Interviewer: The target is a Cro/Cl family transcriptional regulator from Asticcacaulis, and the binder is a nanobody. Residues are numbered sequentially along each chain.

Target sequence: MAYDETTPNPVDLHVGLRVRARRKSLGLSQDALAKSIGLTFQQVQKYERGANRISASMLWAIGKALDVPVVYFFSGYAEGDAQVFGEPSAEQSIGSFLTSAEGQELAASFPRIRGPRQRRKILELVKAMAEDAE

Starting nanobody: QVQLVESGGGLVQAGASLRLSCAASGSISIDENSAMGWYRQAPGKQRELVAAIILYNDETNYADSVKGRFTISRDRAKNMVYLQMNSLKPEDTAVYYCNFELVLGLILFNSWGQGTQVTVSS

Predicted structure:
Amino acid sequence: MAYDETTPNPVDLHVGLRVRARRKSLGLSQDALAKSIGLTFQQVQKYERGANRISASMLWAIGKALDVPVVYFFSGYAEGDAQVFGEPSAEQSIGSFLTSAEGQELAASFPRIRGPRQRRKILELVKAMAEDAE
Amino acid sequence: QVQLVESGGGLVQAGASLRLSCAASGSISIDENSAMGWYRQAPGKQRELVAAIILYNDETNYADSVKGRFTISRDRAKNMVYLQMNSLKPEDTAVYYCNFELVLGLILFNSWGQGTQVTVSS
Repeated sequence: MAYDETTPNPVDLHVGLRVRARRKSLGLSQDALAKSIGLTFQQVQKYERGANRISASMLWAIGKALDVPVVYFFSGYAEGDAQVFGEPSAEQSIGSFLTSAEGQELAASFPRIRGPRQRRKILELVKAMAEDAE
Repeated sequence: QVQLVESGGGLVQAGASLRLSCAASGSISIDENSAMGWYRQAPGKQRELVAAIILYNDETNYADSVKGRFTISRDRAKNMVYLQMNSLKPEDTAVYYCNFELVLGLILFNSWGQGTQVTVSS
């Protein structure tokens, strides 16, 4: 693989765009992010444009400052082998549920039920209804 | 479950414009942890982010390659997200995918549309 220092690596370009996206979602300026992680505004700008590679330790710090897991910065990135990503899994099914309106309402409401016995009874009902549908 | 349907692709000449639409069905969380956007993938290349919009505050983010030419926007009432693509170039040829993402604590979830083809001839 030939490295071309004048052409940013596609992974670094993607990660940079993800940093920018999350920073903007939190309403933070580049300067505010830079201050929170001990960098200059110019260094953050270079990261966001993919001009500088981000070390693993720095990416971890950025993730903590932006309140996202490190995997956030790689999400959406795919290379040209679509067959590798074709099969749904149990994790993908849970993810689809949690992105649905019903899933989000349940995720927000269920922990607010303060009694563990009450939460268990609801869980048992859900399981029973799911088994009956089979 | 959020389901996404893209439309508006087609074959156009260089310099032309197209407007892509993405209809989202289902209830969508509106906070700083959710976003919609457009990705594109040309044959044999990596899928790349083109533009994103934060549903909470309408902040936008663009790849440098399209900044100034493409505009992402949305219609809150219709649950629609649009990508206005101006001054199209042959290198913009790709399948364009609509995306919805949600950050839920330490978990990141995505929903993807099936894609719409955009072809720009010289």

Every structure and every effect discussed here is computed, not measured: each outcome reflects how convincing a structure prediction model finds the interface. The first candidate takes isoleucine 54, in CDR2, to glutamate. What happens?

Designer: The modelled interface deteriorates, so the starting design stays the working design. Ile54 of the binder rests against the target's Ser25. With glutamate the model settles on no reliable placement, so there are no new contacts to read. One possible reason is that a long, charged side chain fits poorly where Ile54 sat.

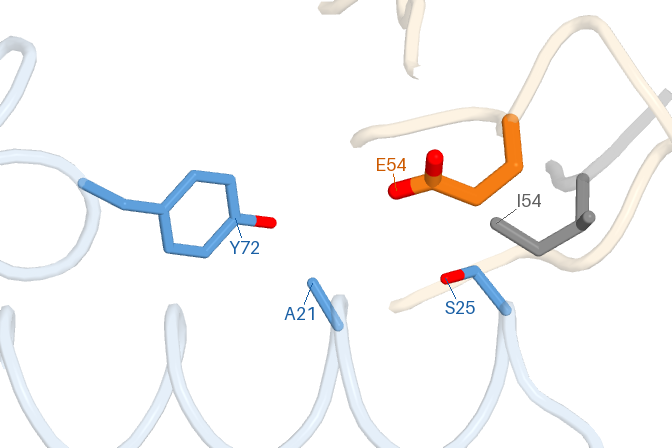
Isoleucine 54 to glutamate, with the target's Ala21, Ser25 and Tyr72; the old side chain is gray, the new one orange and the target blue. Dashes in these pictures mark polar contacts in a single prediction; the description keeps to bonds found in a majority of the models.

Interviewer: Next, also in CDR2, asparagine 61 to proline.

Designer: This one is far less likely to bind, by the model, and it is dropped. The side chain of Asn61 hydrogen-bonds to the backbone of the target's Leu17 and to Arg20, and it also touches Arg20 and Ala21. The proline version has no dependable pose. Proline cannot offer those side-chain hydrogen bonds and it stiffens the backbone, either of which may contribute.

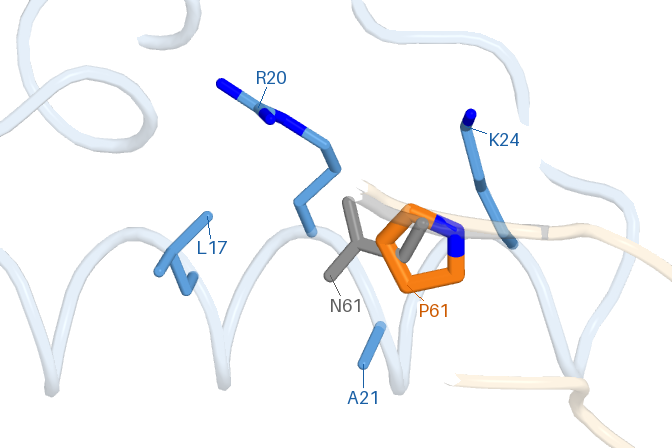
Asparagine 61 to proline, laid onto the earlier design's pose, with the target's Leu17, Arg20, Ala21 and Lys24.

Interviewer: Now CDR3: leucine 108 to aspartate.

Designer: Binding is predicted to diminish sharply, and the mutation is not kept. Leu108 lies against the target's Tyr72 and Ser75. Once aspartate replaces it, the model no longer places the binder with confidence. The likely problem is a negative charge put where a greasy side chain had been in contact with a tyrosine.

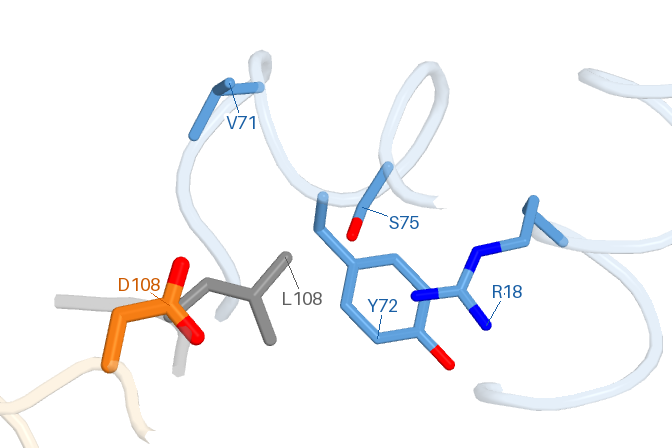
Leucine 108 to aspartate, laid onto the earlier design's pose, with the target's Arg18, Val71, Tyr72 and Ser75.

Interviewer: The same position again, but leucine 108 to tyrosine.

Designer: The modelled interaction gets weaker, though the drop is smaller than with aspartate. The working design is still the starting one. Again no trustworthy pose emerges, so what tyrosine would touch is unknown. Its larger, flat ring may be harder to fit beside Tyr72 and Ser75 than leucine is.

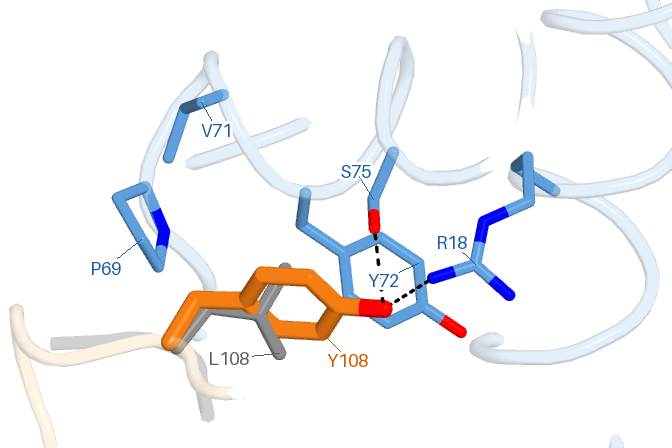
Leucine 108 to tyrosine, with the target's Arg18, Pro69, Val71, Tyr72 and Ser75.

Interviewer: One residue further along CDR3, phenylalanine 109 to leucine.

Designer: The modelled interface is essentially unchanged, so the mutation is not carried forward. Phe109 touches the target's Gly95, Leu98 and Thr99, while the smaller leucine keeps only Leu98. Elsewhere, the binder's Val2 picks up a contact with Thr99. That gain may offset part of the loss, since the hydrophobic contact with Leu98 survives.

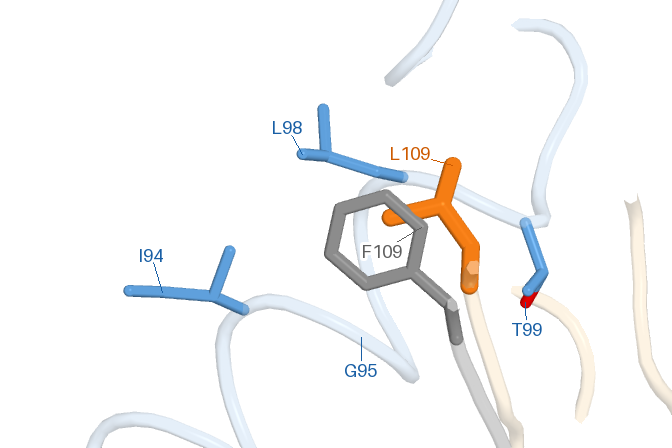
Phenylalanine 109 to leucine, with the target's Ile94, Gly95, Leu98 and Thr99.

Interviewer: Leucine 104, also in CDR3, to phenylalanine?

Designer: Binding is predicted to stay about level, and the working design keeps its leucine. Both side chains rest on the target's Leu98. One hydrophobic group replaces another against the same partner, and the added ring brings no further recorded contact.

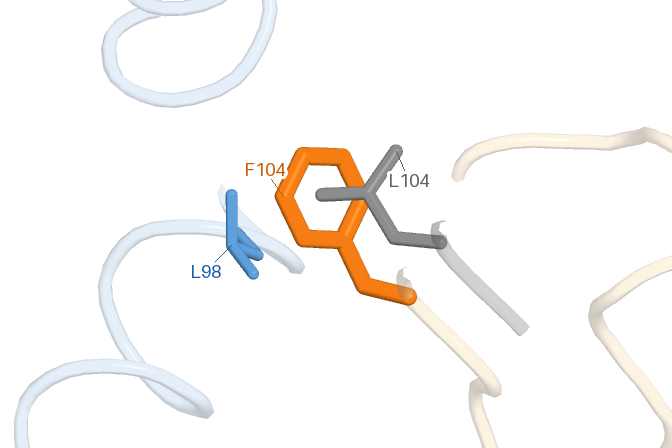
Leucine 104 to phenylalanine, with the target's Leu98.

Interviewer: Back to CDR2, with isoleucine 54 to serine.

Designer: The modelled interface improves, and this candidate becomes the working design. Ser54 still touches the target's Ser25. Around it, the side chain of the binder's Asn57 now hydrogen-bonds to the backbone of Lys24 and Ser25, and Val2 reaches Thr99. The backbone of Glu32 loses its hydrogen bond to Ser25. A small side chain at 54 may leave Asn57 more room to reach the target.

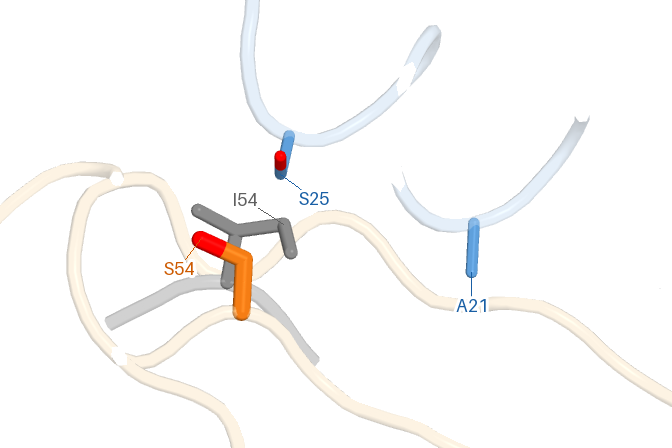
Isoleucine 54 to serine, with the target's Ala21 and Ser25.

Interviewer: On that background, asparagine 61 to glutamine.

Designer: It is less likely to bind, by the model, and is set aside. Gln61 still lies against the target's Arg20 and Ala21, but the side-chain hydrogen bonds to Arg20 and to the backbone of Leu17 disappear. So do the hydrogen bond from Tyr62's backbone to Arg20, Val2's contact with Thr99 and Asn57's packing against Ser25. Glutamine has the same amide as asparagine on a longer arm, so the extra length is the probable culprit.

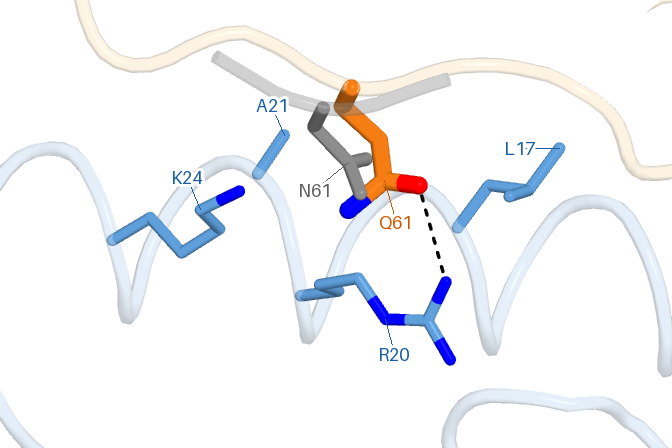
Asparagine 61 to glutamine, with the target's Leu17, Arg20, Ala21 and Lys24.

Interviewer: And asparagine 61 to serine?

Designer: Here binding is predicted to get a boost, so serine 61 joins serine 54 in the working design. The contact list actually shrinks: Ser61 keeps its packing against the target's Arg20 and Ala21, but the side-chain hydrogen bonds of Asn61 are gone, as is the one from Tyr62's backbone to Arg20. The contacts do not explain the gain. A smaller side chain may simply fit more easily.

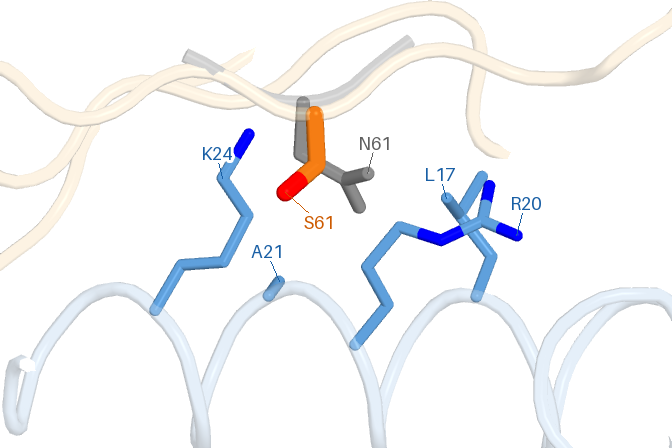
Asparagine 61 to serine, with the target's Leu17, Arg20, Ala21 and Lys24.

Interviewer: What if serine 61 goes to alanine?

Designer: The modelled interaction neither strengthens nor weakens noticeably, and serine stays. Ala61 touches the same two target residues, Arg20 and Ala21, and the binder's Glu101 gains a hydrogen bond to Tyr72. Serine's hydroxyl made no recorded hydrogen bond to the target, which fits with its removal costing little.

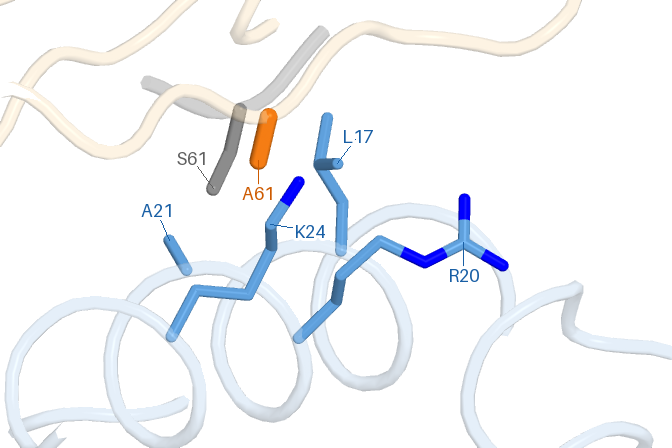
Serine 61 to alanine, with the target's Leu17, Arg20, Ala21 and Lys24.

Interviewer: The target has Arg20 and Lys24 right there. How about serine 61 to aspartate?

Designer: By the model, the interface deteriorates badly, and the mutation is rejected. Asp61 does form salt bridges with Arg20 and Lys24. Yet the binder's Glu59 loses its own salt bridge with Lys24, Asn57 loses its hydrogen bond to that residue's backbone, and Arg47 loses one to the backbone of Gly76. The new acid may be competing with Glu59 for the same lysine, though that alone hardly accounts for so large a drop.

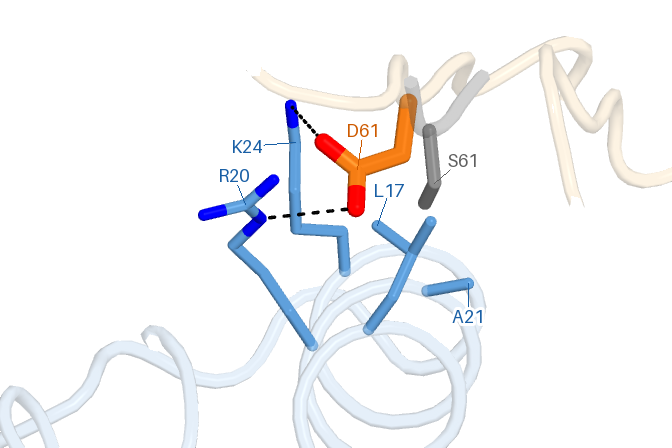
Serine 61 to aspartate, with the target's Leu17, Arg20, Ala21 and Lys24.

Interviewer: Returning to CDR3, leucine 108 to isoleucine.

Designer: The modelled interaction gets stronger, and isoleucine 108 enters the working design. It keeps leucine's contacts with the target's Tyr72 and Ser75 and adds Pro69, while Glu101 gains a hydrogen bond to Tyr72. The change preserves size and greasiness and alters only the shape, so a better fit against Pro69 is a reasonable guess.

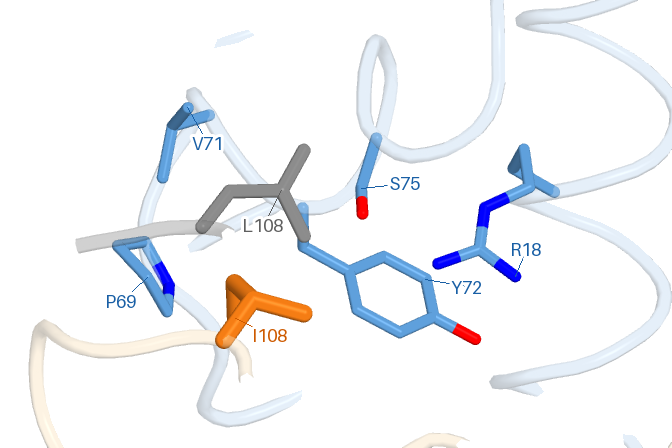
Leucine 108 to isoleucine, with the target's Arg18, Pro69, Val71, Tyr72 and Ser75.

Interviewer: In CDR1, asparagine 33 to tryptophan.

Designer: That is much less likely to bind, by the model, so asparagine remains. Asn33 hydrogen-bonds to the target's Arg22; Trp33 only lies against it. Tyr39 gains a hydrogen bond to Arg18, but Glu32 loses its contact with Leu26, and Asn57 loses both its hydrogen bond to the backbone of Lys24 and its packing on Ser25. The far bulkier tryptophan probably disturbs its surroundings as well as giving up a polar contact.

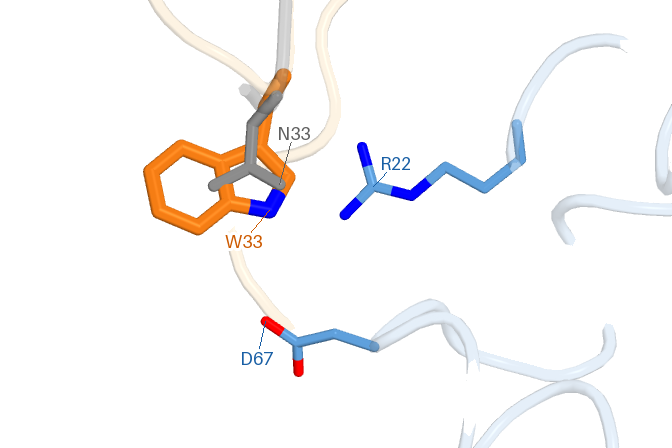
Asparagine 33 to tryptophan, with the target's Arg22 and Asp67.

Interviewer: Isoleucine 28, elsewhere in CDR1, to phenylalanine?

Designer: No real change is predicted in binding, and isoleucine stays. Ile28 has no steady contact with the target, and Phe28 only grazes Thr99. At the rim of the interface, a larger hydrophobic group seems to find little to hold.

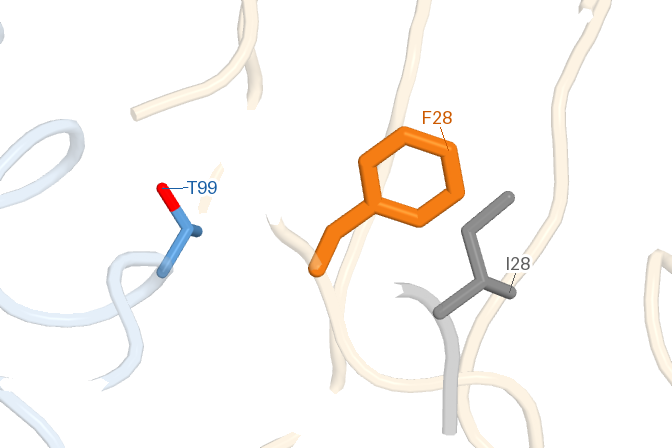
Isoleucine 28 to phenylalanine, with the target's Thr99.

Interviewer: Next, serine 54 to asparagine.

Designer: The modelled interface becomes far worse, and serine 54 is retained. Asn54 still touches the target's Ser25, but the whole pose shifts. The backbone of Glu32 loses its hydrogen bond to Arg22, its contact with Leu26 goes, and Arg47 no longer hydrogen-bonds to the backbone of Gly76. Asparagine is only modestly larger than serine, and the contacts do not show why the shift occurs.

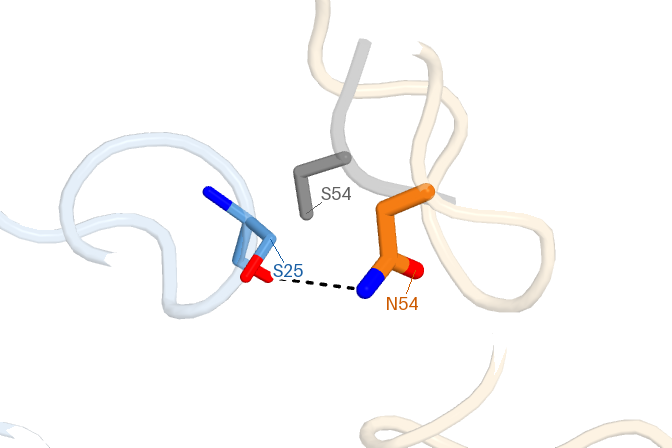
Serine 54 to asparagine, with the target's Ser25.

Interviewer: And serine 61 to glycine?

Designer: A large loss of binding is predicted, so serine 61 stays too. Ser61 sits against the target's Arg20 and Ala21; with glycine there is no pose worth trusting. Glycine has no side chain to make that contact and loosens the backbone. Since alanine holds level here, even a single methyl group may be enough.

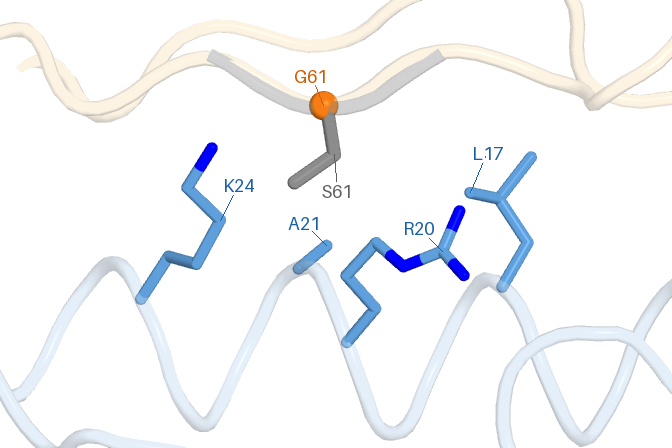
Serine 61 to glycine, laid onto the earlier design's pose, with the target's Leu17, Arg20, Ala21 and Lys24.

Interviewer: Valine 103, in CDR3, to proline.

Designer: The modelled interaction weakens greatly, and valine is kept. Val103 touches the target's Val68 and Tyr72, whereas Pro103 reaches only Tyr72. Further away, Glu32 loses its backbone hydrogen bond to Arg22 and its contact with Leu26, and Glu59 loses its salt bridge with Lys24. Proline's rigidity may force the loop into a less suitable shape.

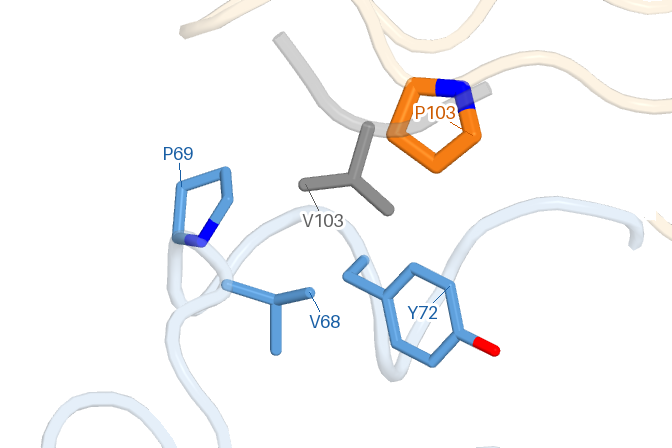
Valine 103 to proline, with the target's Val68, Pro69 and Tyr72.

Interviewer: Then glutamate 32, in CDR1, to lysine.

Designer: The modelled interface improves, and lysine 32 is carried forward. It keeps the backbone hydrogen bond to the target's Arg22 and the contact with Leu26, and adds a salt bridge with Asp67. Glu101's hydrogen bond to Tyr72 is lost. Swapping a negative charge for a positive one near an aspartate is the natural explanation.

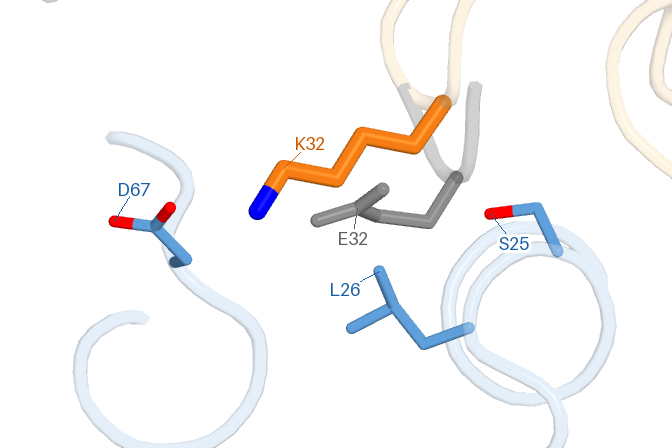
Glutamate 32 to lysine, with the target's Ser25, Leu26 and Asp67.

Interviewer: Where does that leave the working design?

Designer: That last candidate is the best overall. It carries lysine 32, serine 54, serine 61 and isoleucine 108, and by the model it is far more likely to bind than the starting nanobody.

Final nanobody: QVQLVESGGGLVQAGASLRLSCAASGSISIDKNSAMGWYRQAPGKQRELVAAISLYNDETSYADSVKGRFTISRDRAKNMVYLQMNSLKPEDTAVYYCNFELVLGLIIFNSWGQGTQVTVSS

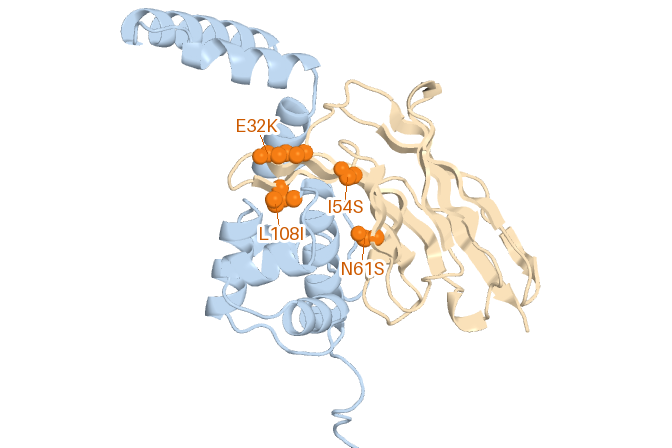
The whole final complex, with the target pale blue, the binder pale orange, and the side chains that differ from the start shown as orange spheres.

Interviewer: So what does this target want from a binder?

Designer: The predictions favor small side chains in CDR2. At 61, serine and alanine score alike, while glycine, proline, glutamine and aspartate all cost binding. At 54, serine beats isoleucine, and glutamate and asparagine fare worse than what they replace, so polarity alone is not enough.

In CDR3, position 108 wants a compact, greasy side chain against Pro69, Tyr72 and Ser75: isoleucine over leucine, and neither tyrosine nor aspartate. Valine suits 103 better than proline. Positions 104 and 109 each tolerate the one hydrophobic swap tried, both beside Leu98.

In CDR1, lysine at 32 suits Asp67, and asparagine at 33 is preferred to tryptophan next to Arg22.

The target also shows a basic stretch, met in the final model by Glu101 on Arg18, Asp64 on Arg20 and Arg49, and Glu59 on Lys24. Those acids were never varied, so their importance is only inferred. Aspartate 61 is the warning: an extra salt bridge does not help if it upsets the contacts around it.